Side-chain edits in a nanobody designed against a Clp R domain-containing protein

The target was a Clp R domain-containing protein from a Candidatus Melainabacteria bacterium, and the sequence used may represent a single domain of it. The site comprised helical segments and nearby loops. All structures and effects on binding described here were computed, and none was measured.

Target sequence: MMNNYNIERICTSSAERALLFAKEEARSFGHDVDARHLILGLLKEGKGIGAKHLNHMRVSAESVRELVQEAPKTTAYFRVGLQNHLERAFEECMRLGHDFIGSEHLLLSILDDGDNCEIFRRLKVDPSAERNNLLRLLGS

Starting nanobody (VHH) sequence: QVQLVESGGALVQPGGSLRLSCAASGFTLSNRIVRWYRQAPGKEREWVAGMVPRGSLPSYEDSVKGRFTISRDDARNTVYLQMNSLKPEDTAVYYCNVSLSENYWGQGTQVTVSS

Predicted complex (target, then binder):
Amino acid sequence: MMNNYNIERICTSSAERALLFAKEEARSFGHDVDARHLILGLLKEGKGIGAKHLNHMRVSAESVRELVQEAPKTTAYFRVGLQNHLERAFEECMRLGHDFIGSEHLLLSILDDGDNCEIFRRLKVDPSAERNNLLRLLGS
Amino acid sequence: QVQLVESGGALVQPGGSLRLSCAASGFTLSNRIVRWYRQAPGKEREWVAGMVPRGSLPSYEDSVKGRFTISRDDARNTVYLQMNSLKPEDTAVYYCNVSLSENYWGQGTQVTVSS
């Protein structure tokens, strides 16, 4: 029942572009948007805090695209969809006392989601550590 | 004069329920983000719940999900927090906050959960 697109109305330009790119990536594979496409969207957007932090984590578009191509018929890694990630980004935004959802909040939502642990294991990233690194950057 | 005034805090037993209200005066709530925070003795203030402007989409801190419900009544210029299945850990002063454009805080209302 709580399908509320008002979340997108409070997104920054970087977050809006990343979301648009994520939707394009999912569409080109015939997928619903999930964390893999969101990461690709953030990397393609390229300029926001989310993209910069992904680059510090050494996450490449190539490695993420491999995950997208690898499992077109399985949803085991990727059950959490776009609406859930937007709601989690809003939650992160609220927790931080921010008024607008940025690319950083999108990335926080992805790092905090337990269903994405396998994605980050495959990318050789510790999501808890990188979440803490990002939160320190946002707090300082 | 701009004010946010919380009310409804009380002493309740574990498992009980309370409804907090936050009445805004001197400005309108429409187009504003609304949040509830709480601060327990000796702890930092923590975010509890928030809600989008002009919508009904809520968000909650993990420890209160399923137990607390934030709502807003823009016609009455009021924000609510329905708290069910209360636990001693919920004991705190609860503050409402309104943002987007200006940032306003209430004075707080005490909730005590104790047998």

Residues are numbered sequentially along each chain, not by an antibody scheme. On the target, the site included helical residues Asn6, Ile7, Arg9, Ile10, Phe90, Glu91, Cys93, Met94 and Arg95, and loop residues Met2 and Gly97 to Phe100. Each variant edited the nanobody that was the best design so far.

The first variant carried Met51→Phe/Ser59→Arg/Leu100→Asn. In CDR2, Ser59 had rested against target Phe90 and Glu91, and Met51 had grazed Phe90; Leu100 in CDR3 had just reached target Asp99. The variant ranked far lower than the starting design. No reliable complex was predicted, and the effects of the edits could not be separated.

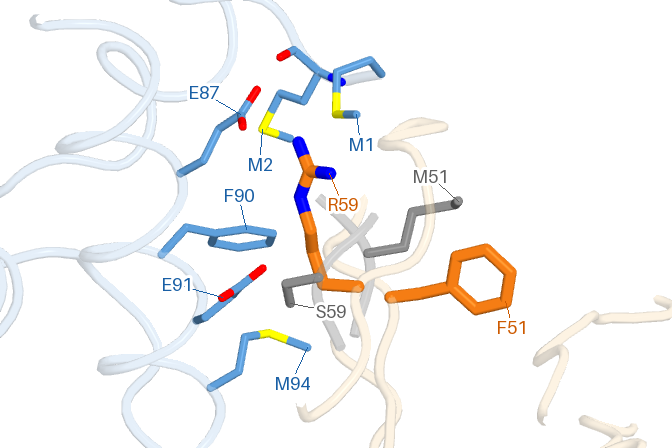
Ser59→Arg and Met51→Phe near target Phe90, Glu91 and Met94, with old side chains in gray, new ones in orange and target residues in blue. Throughout, dashed lines are the polar contacts of just the one model drawn; some don't hold up in repeat predictions, and the text doesn't count them.

Val52→Leu/Pro53→His/Leu57→Val altered CDR2, where Val52 had met target Phe90, Pro53 had met Ile10, and Leu57 had lain against Met2 and Ile7. By the model, this variant was much less likely to bind. Its placement was uncertain, perhaps because the reshaped side chains fitted this hydrophobic surface poorly.

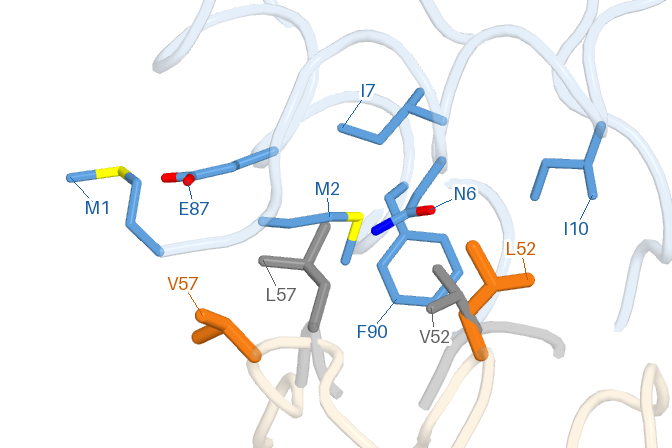
Leu57→Val and Val52→Leu with target Met2, Ile7, Ile10 and Phe90.

Next came Arg35→Lys/Pro53→Asp/Arg54→Leu. Arg35 in CDR1 had hydrogen-bonded to the backbone of target Met94 and His98 and leaned on Met94 and Gly97. Pro53 had contacted target Ile10, and Arg54 had brushed Arg9. The combination was computed to be highly unfavorable and gave no dependable pose. Lost hydrogen bonds or a new charge beside Ile10 could have contributed.

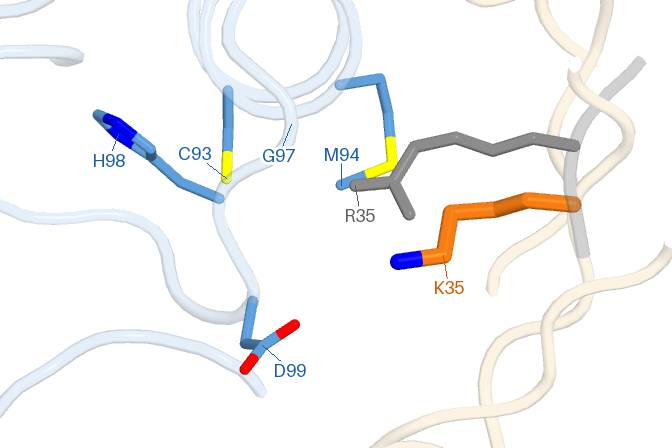
Arg35→Lys with target Met94, Gly97, His98 and Asp99.

Ser56→Asn changed a CDR2 residue that had no consistent contact with the target. This edit was expected to reduce affinity greatly, so the starting design was retained. The nanobody could no longer be placed with confidence, which the contacts did not explain.

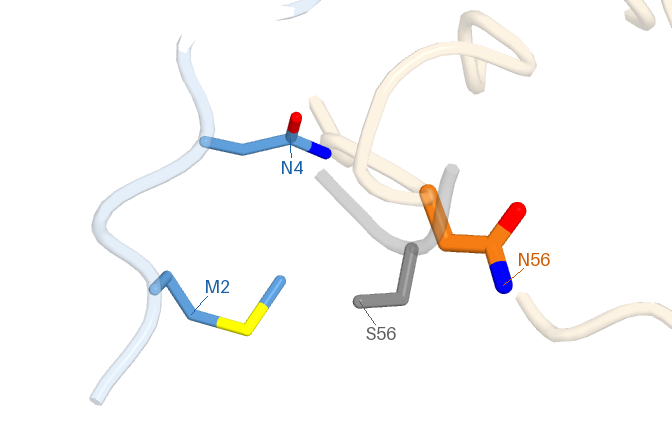
Ser56→Asn, overlaid on the earlier pose, near target Met2 and Asn4.

Ile33→Trp/Gly55→Tyr/Leu57→Met spanned CDR1 and CDR2. Ile33 had touched target Met94 and Asp99, Gly55 had made no lasting contact, and Leu57 had touched target Met2 and Ile7. The variant ranked higher and became the best design so far. Trp33 kept the old contacts and also reached target Ile10, Phe90, Cys93 and Phe100. Tyr55 lay against target Asn6 and hydrogen-bonded to Arg9, while Met57 added Asn6, Ile10 and Phe90 to its position's contacts. The broad indole ring plausibly bridged hydrophobic residues from both parts of the site, although no edit was tested alone.

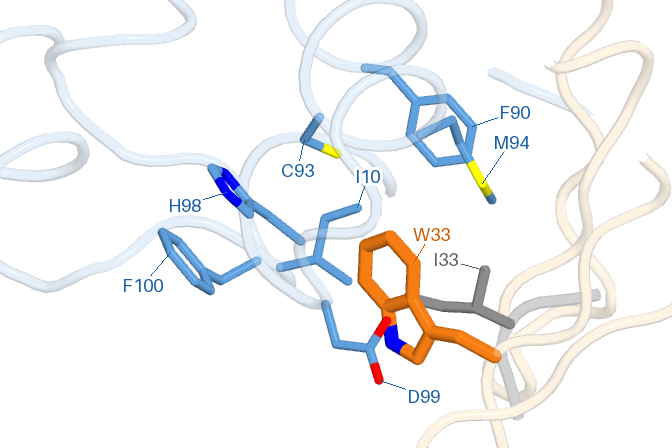
Ile33→Trp among target Ile10, Phe90, Cys93, Met94, Asp99 and Phe100.

Arg35→Lys/Ser59→Ala was made on this new design, in which Arg35 also formed a salt bridge with target Asp99 and Ser59 sat against Phe90. The pair was computed to be strongly unfavorable, and no convincing complex emerged. Lysine keeps the charge but lacks arginine's spread of hydrogen-bond donors, a possible cause alongside the loss of the serine hydroxyl.

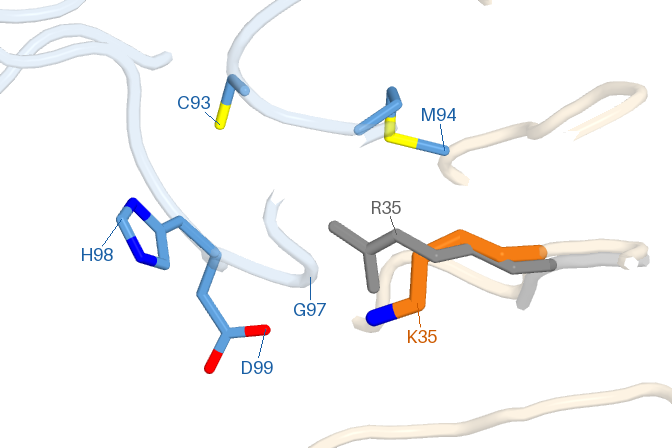
Arg35→Lys beside target Cys93, Met94, Gly97, His98 and Asp99.

Ser59→Thr added a methyl group to the serine adjoining target Phe90. The model judged binding far less likely and found no reliable pose. Because the hydroxyl remained, the result suggested little room for branching here.

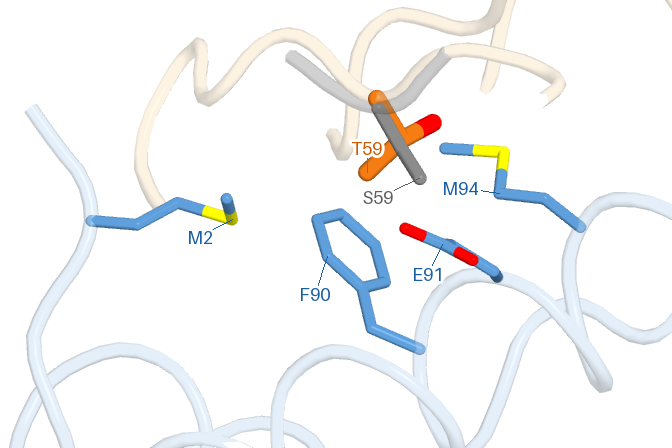
Ser59→Thr, overlaid on the earlier pose, with target Phe90, Glu91 and Met94.

Pro58→Ile replaced a CDR2 proline that only skimmed target Met2 and Phe90. The edit was expected to enhance affinity and was carried forward. Ile58 itself remained marginal to the interface. However, nanobody Arg35 gained a hydrogen bond to the backbone of target Cys93, and Tyr55 gained a backbone hydrogen bond with target Asn6 and contact with Ile10. Removing proline's backbone constraint may have let the nanobody settle more closely.

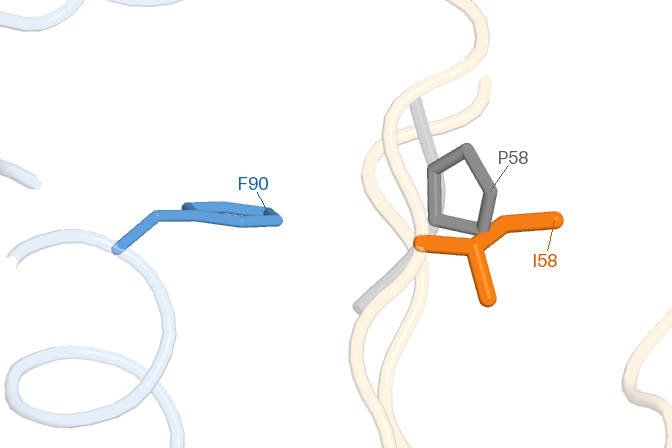
Pro58→Ile near target Phe90.

Gly50→Arg introduced a long, charged side chain in CDR2, where glycine had lightly touched target Met94. It ranked far below the best design so far, with no well-defined complex. There was probably too little space for arginine against the target helix.

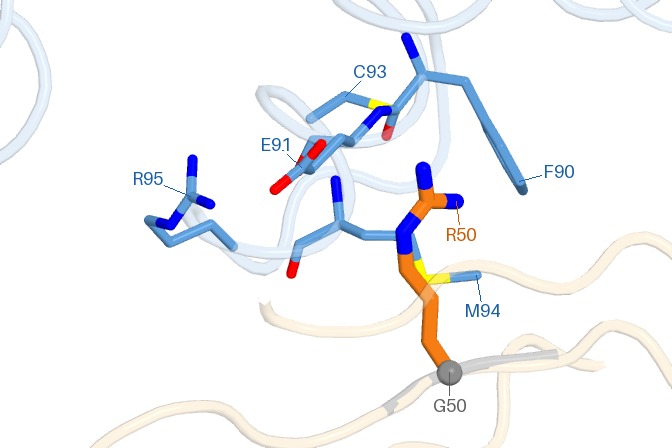
Gly50→Arg, overlaid on the earlier pose, with target Phe90, Glu91, Met94 and Arg95.

Arg35→Ser shortened the residue that bonded to the backbone of target Cys93, Met94 and His98 and paired with Asp99. A large reduction in affinity was predicted. The pose became uncertain, presumably because serine had neither the reach nor the charge for those interactions.

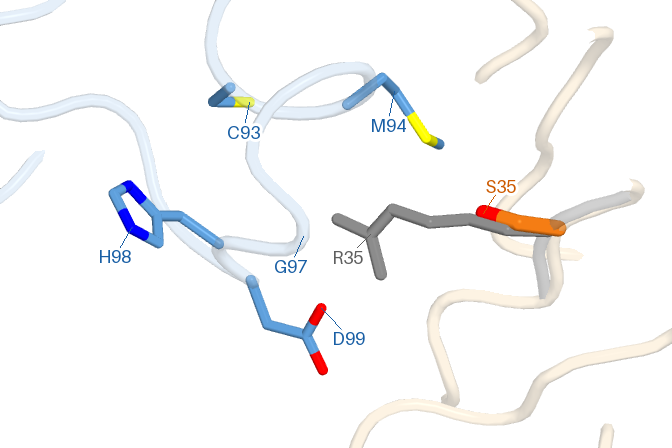
Arg35→Ser, overlaid on the earlier pose, with target Cys93, Met94, His98 and Asp99.

The next variant carried Asn31→Thr/Trp33→Val/Met57→Leu. Asn31 in CDR1 had no persistent partner. Trp33 had contacted target Ile10, Phe90, Cys93, Met94 and His98 to Phe100, and Met57 had covered target Met2, Asn6, Ile7, Ile10 and Phe90. The variant ranked lower and was set aside. Thr31 stayed unengaged and Leu57 kept methionine's contacts, but Val33 reached only Met94. Nanobody Val52 gained contact with target Met94, while Arg35 lost its Cys93 hydrogen bond and Asp99 salt bridge. Loss of the indole was the likeliest cause, though it was not isolated.

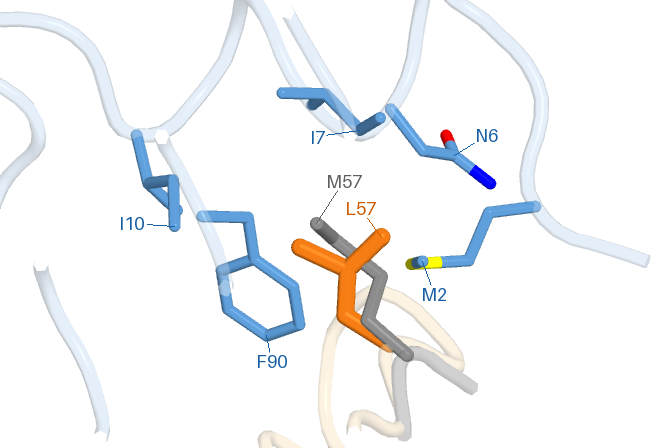
Met57→Leu with target Met2, Asn6, Ile7, Ile10 and Phe90.

Ser99→Ala removed a CDR3 hydroxyl that had hydrogen-bonded to target Asp99 in the starting design, although the serine by now only grazed it. Predicted affinity was essentially unchanged, and serine was kept. Alanine made similarly slight contact, suggesting that the hydroxyl contributed little at this stage.

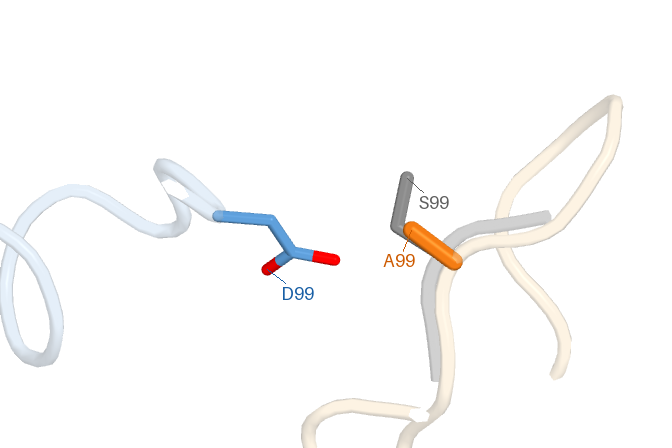
Nanobody Ser99→Ala beside target Asp99.

Arg35→Glu/Ile58→Glu replaced both the arginine engaging the target backbone and Asp99 and the isoleucine lying loosely by target Met2 and Phe90. These edits were computed to be very unfavorable, leaving no trustworthy pose. Glu35 could not donate arginine's hydrogen bonds and would probably repel Asp99; the role of Glu58 was unresolved.

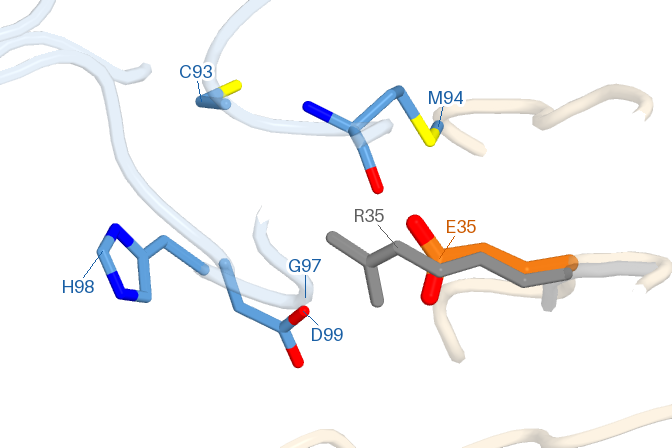
Arg35→Glu, overlaid on the earlier pose, with target Cys93, Met94, His98 and Asp99.

Pro53→Ile/Met57→Leu edited CDR2, where Pro53 no longer made regular contact and Met57 lay across target Met2, Asn6, Ile7, Ile10 and Phe90. The variant was more likely to bind, by the model, and became the best design so far. Ile53 made no consistent contact, Leu57 had the same partners as methionine, and nanobody Tyr55 lost its backbone hydrogen bond with target Asn6. The contacts thus did not explain the gain, though a change in loop flexibility was possible.

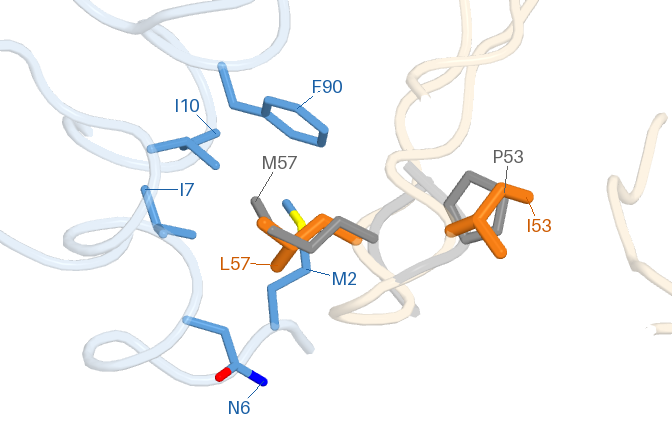
Met57→Leu and Pro53→Ile with target Met2, Asn6, Ile7, Ile10 and Phe90.

Gly50→Tyr put an aromatic ring where glycine had just reached target Met94. Affinity was expected to fall sharply. No reliable complex was obtained, consistent with the crowding inferred for arginine at this position.

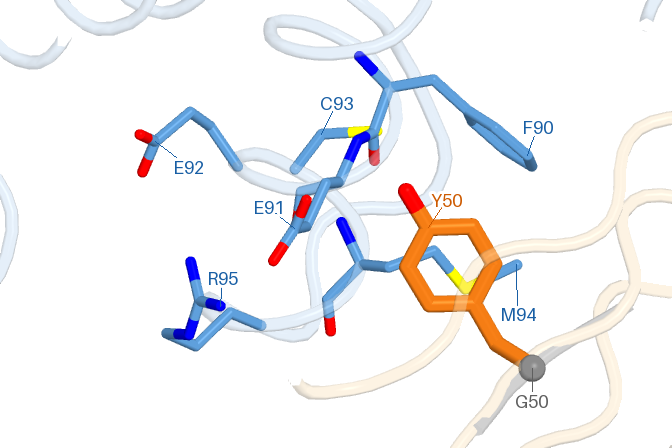
Gly50→Tyr, overlaid on the earlier pose, with target Phe90 to Arg95.

Gly50→Ser/Ile58→Phe changed the glycine bordering target Met94 and the isoleucine skimming target Met2 and Phe90. This variant ranked much lower and could not be positioned confidently. Even serine may have been too large at position 50, but Phe58 could also have been responsible.

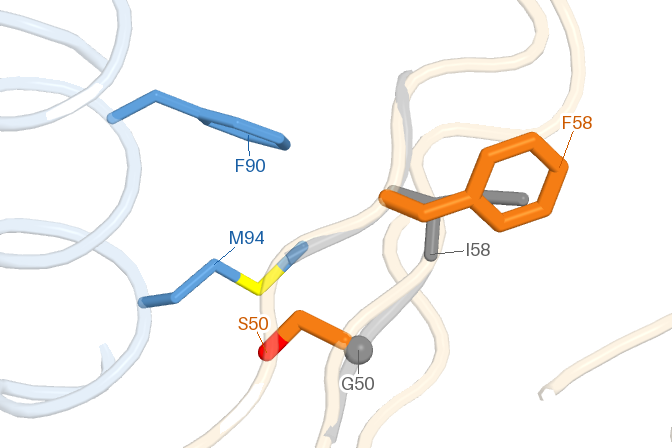
Ile58→Phe and Gly50→Ser, overlaid on the earlier pose, with target Phe90 and Met94.

The best design overall carried Ile33→Trp/Pro53→Ile/Gly55→Tyr/Pro58→Ile, with position 57 back at its original leucine. It ranked far higher than the starting design, and its interface was predicted with confidence.

Final sequence: QVQLVESGGALVQPGGSLRLSCAASGFTLSNRWVRWYRQAPGKEREWVAGMVIRYSLISYEDSVKGRFTISRDDARNTVYLQMNSLKPEDTAVYYCNVSLSENYWGQGTQVTVSS

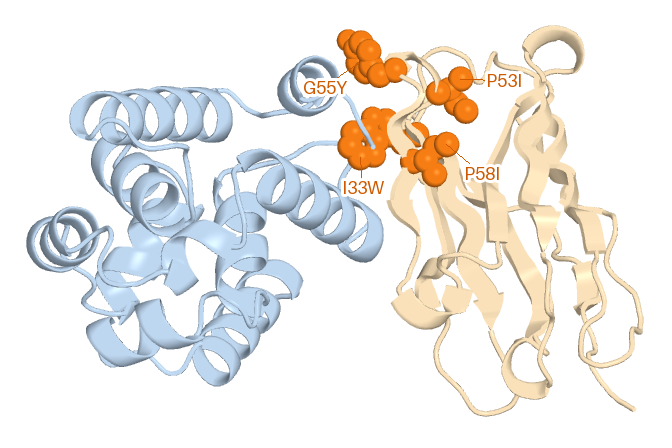
The final complex, with the target in pale blue, the nanobody in pale orange and side chains that differ from the start as orange spheres.

For this target, the predictions favored broad hydrophobic packing beside a polar anchor. A large aromatic residue, Trp33, covered the patch around target Ile10, Phe90, Met94 and Phe100, while Arg35 bonded to the backbone at the helix end and paired with Asp99. Tyr55 lay against target Asn6, Arg9 and Ile10, and leucine or methionine at position 57 spanned the N-terminal segment and Phe90, which Val52 and Ser59 also touched. In the framework, Trp47 rested on target Glu91, Met94 and Arg95, and Lys65 paired with Glu91 despite the like charge of nanobody Asp62 nearby; these positions were not varied.

The predictions also favored isoleucine over proline at position 58 and, together with Leu57, at position 53. They argued against replacing Arg35, adding a side chain at Gly50, substituting Ser59 or placing asparagine at position 56 and, less directly, against shrinking Trp33.